Researcher: The target is the PadR N-terminal domain-containing transcription regulator from Amycolatopsis: MEISQLLKGVLDLAVLAVLREDDGYGYDVLRRLRQAGLDEVGDASVYGTLRRLYKGGLLTSYVVPSEEGPHRKYYSMNELGRRRLAESGNTWRTFAKTMDNLLGEAS

The starting design is an 87-residue minibinder: MELEEVFMKKLEEFFEEFVEDPLYDFNDEIYREAKELFEELKEELKEFLFENGGELSEEAIREYLEELKQDFRFFVEELEERAREAQ

Where do they meet?

Modeller: The binder's second and third helices cover a largely helical target surface. Target Ala44 and Tyr47 lie in the middle, with Asp43 and Tyr27 to one side, basic Arg51 and Lys55 to the other, and a loop around Pro70 nearby. All structures and outcomes here are predictions, with no measurements behind them.

Researcher: What happens with tryptophan in place of Asp71, valine in place of Glu77 and asparagine in place of Arg82 on the binder?

Modeller: Asp71 forms salt bridges with target Arg51 and Lys73, Glu77 touches target Pro70, and Arg82 meets target Tyr27 and Asp43. The predicted effect is strongly negative. No reliable complex emerges. Lost charge pairing may be responsible, but no single mutation can be blamed.

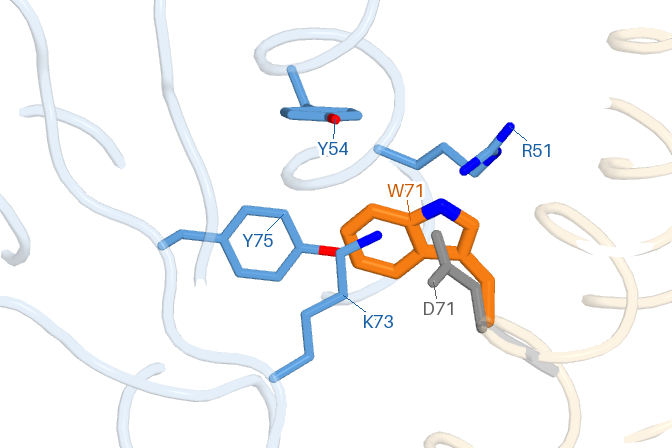
Tryptophan (orange) in place of Asp71 (gray), overlaid on the earlier pose, with target Arg51 and Lys73 (blue). Throughout, dashed lines are the polar contacts of just the one model drawn; the discussion ignores those that don't recur across predictions.

Researcher: And isoleucine in place of Glu40?

Modeller: Glu40 only grazes target Ala44 and Gly48. The predicted effect is positive, making this mutant the incumbent, the design that later mutations build on. Ile40 rests against target Ala44, and a nonpolar side chain probably suits that methyl group better than a carboxylate does, even though salt bridges to target Lys55 and Arg72 disappear elsewhere.

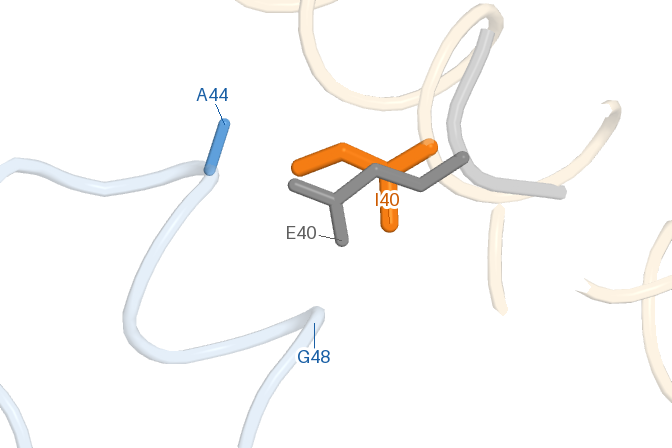
Isoleucine in place of Glu40, with target Ala44 and Gly48.

Researcher: What about isoleucine in place of Phe75?

Modeller: Phe75 lies across target Asp43, Ala44 and Tyr47. Here the predicted effect is strongly negative. Isoleucine reaches only Tyr47, and binder Leu37 and Glu78 stop packing against that tyrosine. The broad ring seems to support the packing around it.

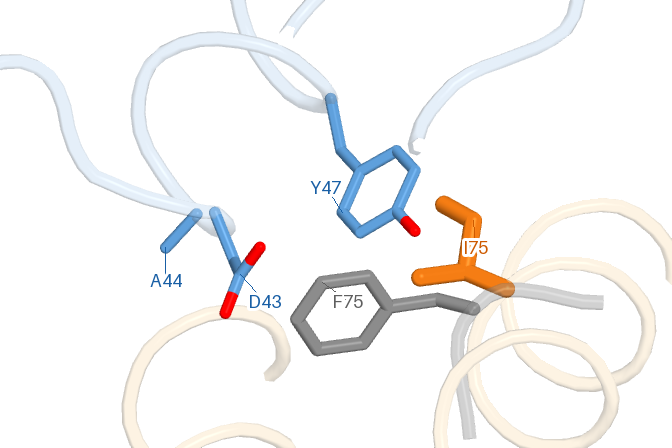
Isoleucine in place of Phe75, with target Asp43, Ala44 and Tyr47.

Researcher: Lysine in place of Glu44, with proline in place of Glu67?

Modeller: Both glutamates pair with target Arg51. Glu44 also touches target Lys55, and Glu67 target Lys73 and Tyr54. The pair has a strongly negative predicted effect, leaving the binder's placement uncertain. Lysine probably repels the basic patch, and proline may disrupt the third helix.

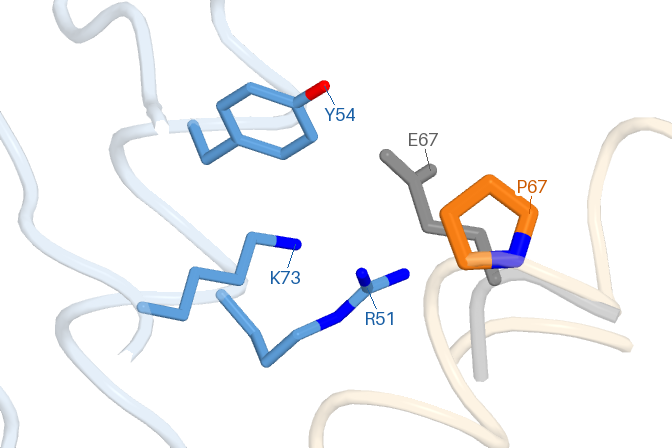
Proline in place of Glu67, overlaid on the earlier pose, with target Arg51, Tyr54 and Lys73.

Researcher: Suppose lysine in place of Glu44 comes with histidine in place of Arg82.

Modeller: Glu44 bridges to target Arg51, while Arg82 bridges to target Asp43 and leans on target Tyr27. The predicted effect is again strongly negative, with no dependable arrangement of the chains. Plausibly the mutant loses charge pairing at both ends of the site.

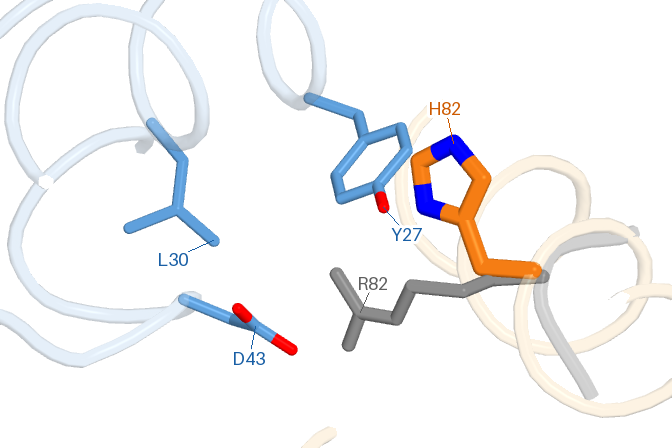
Histidine in place of Arg82, overlaid on the earlier pose, with target Tyr27, Leu30 and Asp43.

Researcher: How does arginine in place of Glu36 fare?

Modeller: Glu36 sits against target Ala44. The predicted effect is neutral, so the incumbent stays. Arginine merely brushes Ala44, and the tolerated reversal suggests that charge matters little here.

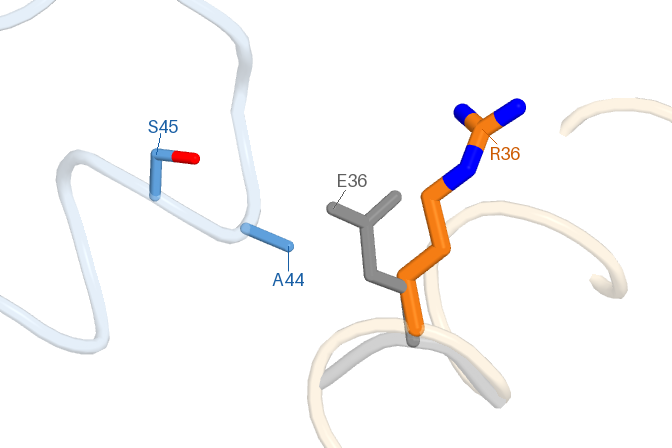
Arginine in place of Glu36, with target Ala44 and Ser45.

Researcher: Alanine in place of Glu33, plus valine in place of Glu44?

Modeller: Glu33 touches target Asp43 despite their like charges, and Glu44 meets target Arg51 and Lys55. The predicted effect comes out strongly negative. The complex is too uncertain to read, but losing the salt bridge to Arg51 may outweigh any relief of repulsion.

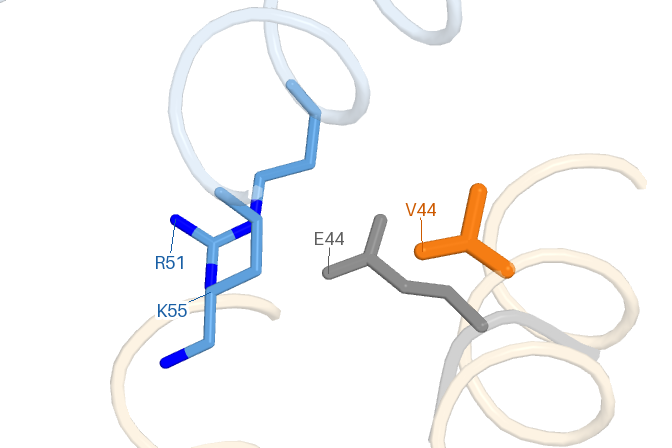
Valine in place of Glu44, with target Arg51 and Lys55.

Researcher: And isoleucine in place of Glu36?

Modeller: Glu36 contacts target Ala44, and the predicted effect of this swap is negligible, so it is not kept. Ile36 touches Ala44 while binder Ile40 loses that contact, which may amount to an even trade.

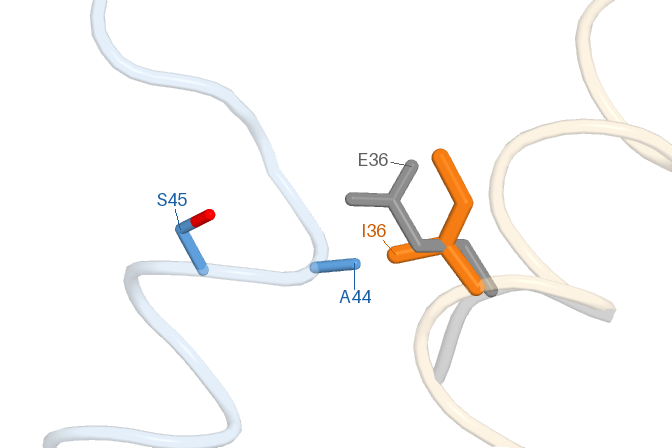
Isoleucine in place of Glu36, with target Ala44 and Ser45.

Researcher: What does tryptophan in place of Glu78 do?

Modeller: Glu78 lies against target Tyr25 and Tyr47, hydrogen bonding to the latter and to the backbone of target Tyr27. The predicted effect is negative. Tryptophan spreads over target Gly26, Tyr27, Leu30, Val46 and Tyr47 and hydrogen bonds to target Asp43, while binder Leu68 leaves target Arg51. Such extensive contacts do not readily explain the decline.

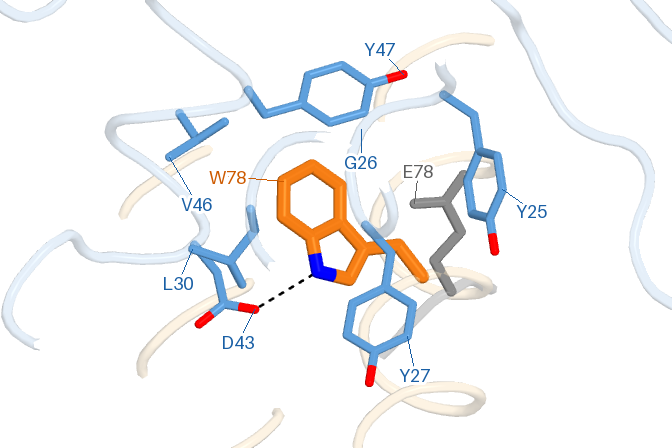
Tryptophan in place of Glu78, with target Tyr27, Leu30, Asp43 and Tyr47.

Researcher: And isoleucine in place of Glu78?

Modeller: This replaces the same glutamate among the target's tyrosines, and its predicted effect is also negative. Isoleucine meets target Tyr25, Pro70 and Arg72, and binder Leu68 again leaves target Arg51. The new packing may not repay the lost hydrogen bonds.

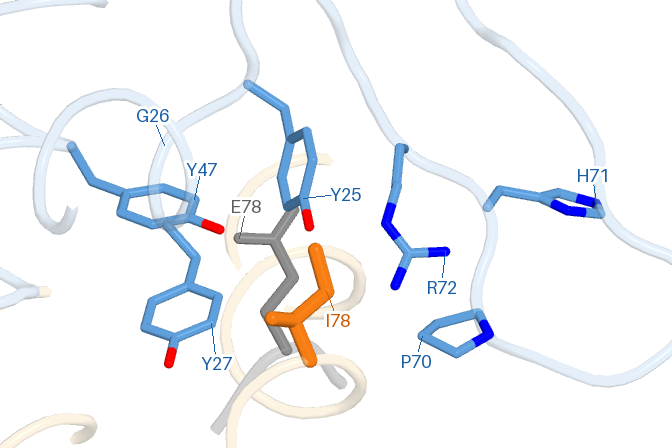
Isoleucine in place of Glu78, with target Tyr25, Pro70 and Arg72.

Researcher: Take aspartate in place of Glu33, arginine in place of Glu67 and methionine in place of Leu79.

Modeller: Glu33 and Leu79 touch target Asp43, while Glu67 engages target Arg51, Lys73 and Tyr54. Their combined predicted effect is strongly negative. Asp33 stays near the like charge without packing, Met79 hardly reaches Asp43, and Arg67 finds no steady partner. Looser packing and a positive charge near the basic patch could both contribute.

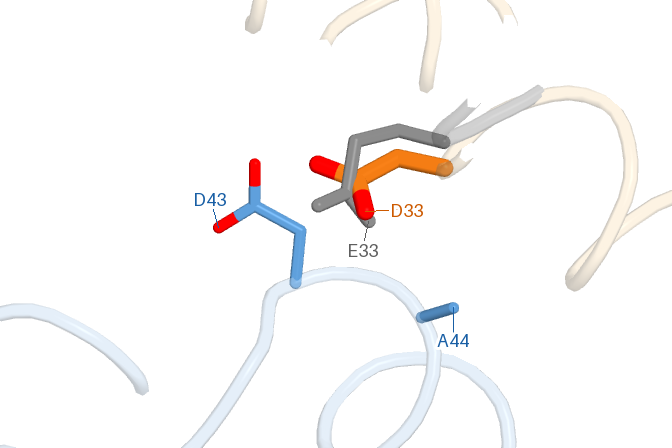
Aspartate in place of Glu33, with target Asp43 and Ala44.

Researcher: Lysine in place of Glu33, with leucine in place of Glu78?

Modeller: Glu33 sits beside target Asp43, and Glu78 hydrogen bonds to target Tyr27 and Tyr47. The mutant's predicted effect is negative. Lys33 gains a salt bridge to Asp43 and Leu78 touches target Tyr25 and Pro70, but the hydrogen bonds go, along with some packing on target Tyr47, Arg51 and Lys55. The new bridge apparently cannot cover those losses.

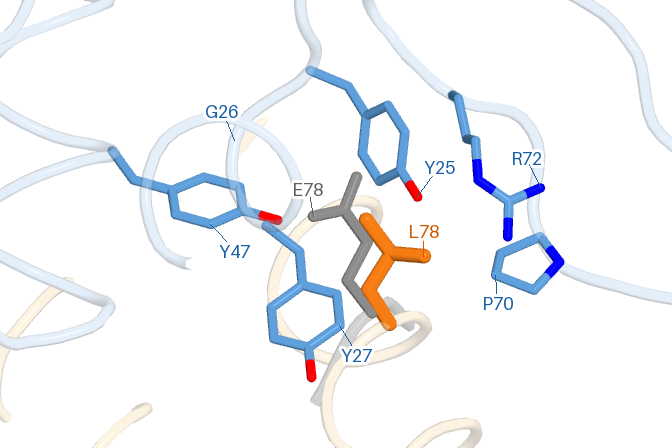
Leucine in place of Glu78, with target Tyr25, Tyr47 and Pro70.

Researcher: Tyrosine in place of Leu37, with valine in place of Glu78?

Modeller: Both original residues contact target Tyr47, and Glu78 also reaches target Tyr25 and Tyr27. The predicted effect is positive, and both mutations enter the incumbent. Tyr37 covers target Ala44 as well as Tyr47, while Val78 sits against Tyr25 and Tyr27. The added ring may compensate for the lost hydrogen bonds, or small valine may fit where larger replacements do not. Neither mutation is tested alone.

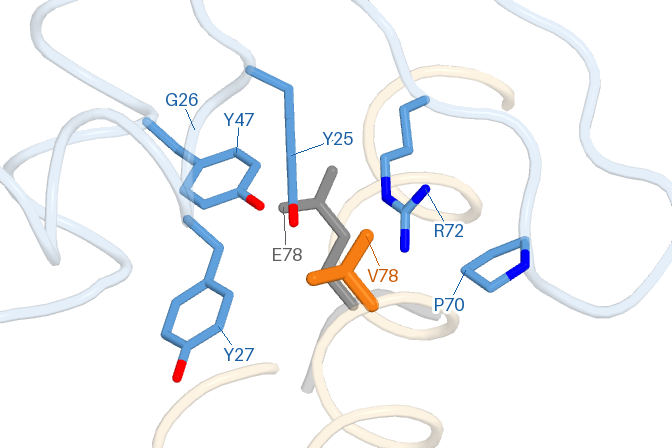
Valine in place of Glu78, with target Tyr25, Tyr27 and Tyr47.

Researcher: What about tryptophan in place of Glu44 and valine in place of Arg82?

Modeller: Glu44 now bridges to both target Arg51 and Lys55, and Arg82 still pairs with target Asp43. A strongly negative predicted effect follows, without a credible docked structure. Neither replacement can form a salt bridge, which is the likely cost.

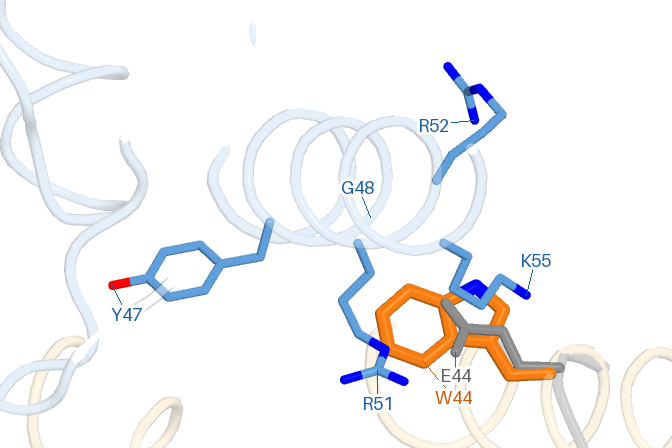
Tryptophan in place of Glu44, overlaid on the earlier pose, with target Arg51 and Lys55.

Researcher: Consider asparagine in place of Glu43, histidine in place of Phe74 and tyrosine in place of Glu81.

Modeller: Binder Glu43 has no steady partner. Phe74 touches target Val63, His71 and Lys73, while Glu81 touches target Pro70 and pairs with target Arg72. Together they have a positive predicted effect and give the new incumbent. His74 hydrogen bonds to the backbone of target His71. Tyr81 lies along target Glu68, Gly69 and Pro70, hydrogen bonding to the Glu68 backbone, and Asn43 remains unengaged. Rings with polar groups probably suit the loop's exposed backbone, though the credit cannot be divided.

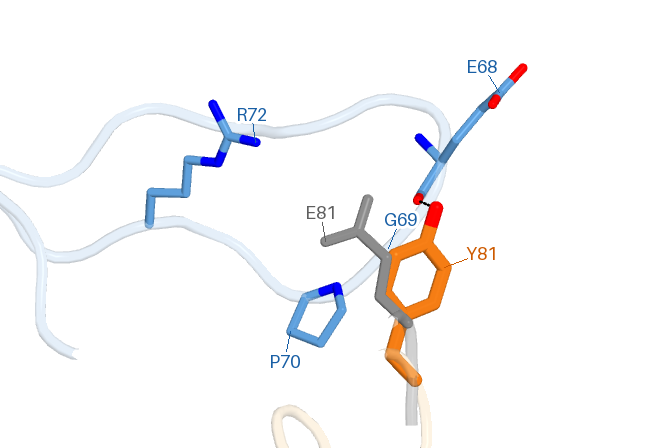
Tyrosine in place of Glu81, with target Glu68, Gly69, Pro70 and Arg72.

Researcher: And glutamate in place of Tyr64?

Modeller: Tyr64 hydrogen bonds to target Lys55. The predicted effect is neutral, leaving the incumbent unchanged. Glu64 bridges to target Arg51 and Lys55, but binder Tyr81 loses its hydrogen bond to the loop, perhaps cancelling the gain.

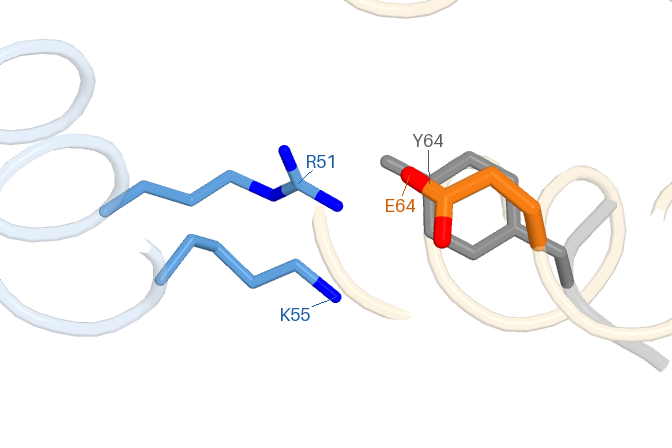
Glutamate in place of Tyr64, with target Arg51 and Lys55.

Researcher: Tyrosine in place of Glu33, tryptophan in place of Leu41 and isoleucine in place of Val78?

Modeller: Glu33 touches target Asp43 and hydrogen bonds to the backbone of target Ala44. Leu41 meets target Arg51, and Val78 now meets target Pro70. The predicted effect is strongly negative, and the binder cannot be placed reliably. Every replacement is larger, so crowding is one possibility.

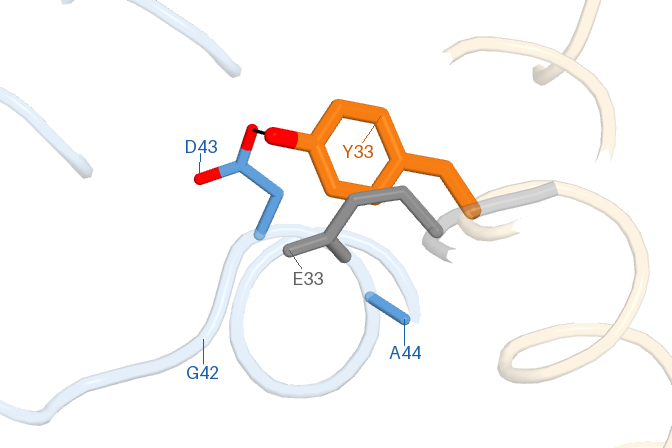
Tyrosine in place of Glu33, with target Gly42, Asp43 and Ala44.

Researcher: How about aspartate in place of Glu44, methionine in place of Leu68 and isoleucine in place of His74?

Modeller: Glu44 pairs with target Arg51 and Lys55, Leu68 skims Arg51, and His74 bonds to the backbone of target His71. For this mutant the predicted effect is negative. Met68 packs against Arg51, but the shorter Asp44 bridges only to that arginine, and Ile74 scarcely contacts target His71 and Lys73. Reduced reach and the missing hydrogen bond may outweigh new salt bridges from binder Glu67 and Asp71.

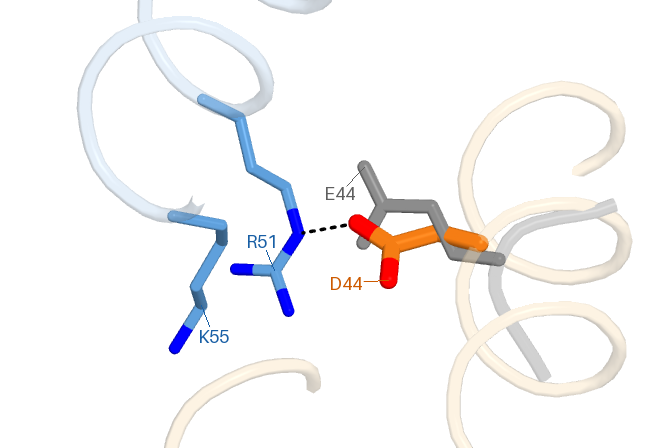
Aspartate in place of Glu44, with target Arg51 and Lys55.

Researcher: Which design is best overall?

Modeller: The incumbent carrying Tyr37, Ile40, Asn43, His74, Val78 and Tyr81. Against the start, their predicted effect is strongly positive, and the interface is modelled with confidence. Its sequence is: MELEEVFMKKLEEFFEEFVEDPLYDFNDEIYREAKEYFEILKNELKEFLFENGGELSEEAIREYLEELKQDFRHFVEVLEYRAREAQ

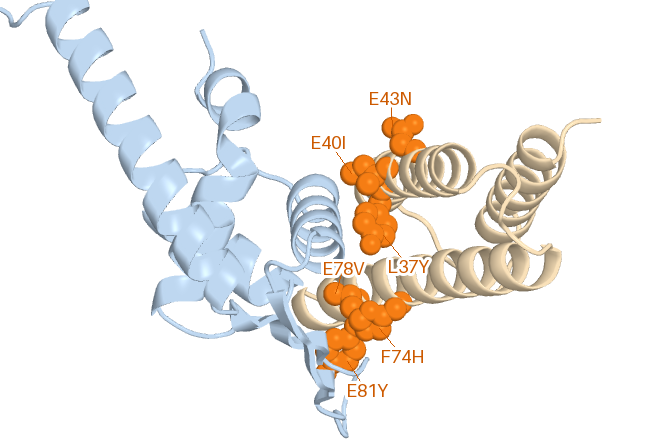
The whole final complex, with the target pale blue, the binder pale orange and side chains that differ from the start as orange spheres.

Researcher: What does this target want from a binder?

Modeller: The predictions favor a nonpolar centre flanked by complementary charges. On the binder, that means aromatic Phe75 and Tyr37 over target Ala44 and Tyr47, with aliphatic Ile40 beside target Ala44 and Gly48. Acidic Glu44 and Asp71 face the target's basic patch around Arg51, and Arg82 pairs with target Asp43. Polar rings at binder positions 74 and 81 hydrogen bond to the target loop's backbone. Phe75 and Ile40 are supported by single mutations, while the rest are inferred from combinations and contacts.

Binder positions 36 and 64 tolerate the replacements tried. The predictions disfavor trading the Phe75 ring for isoleucine, combinations that remove or reverse the charges at 44, 67, 71 or 82, and nonpolar residues larger than valine at 78, where even valine is only seen to succeed alongside Tyr37.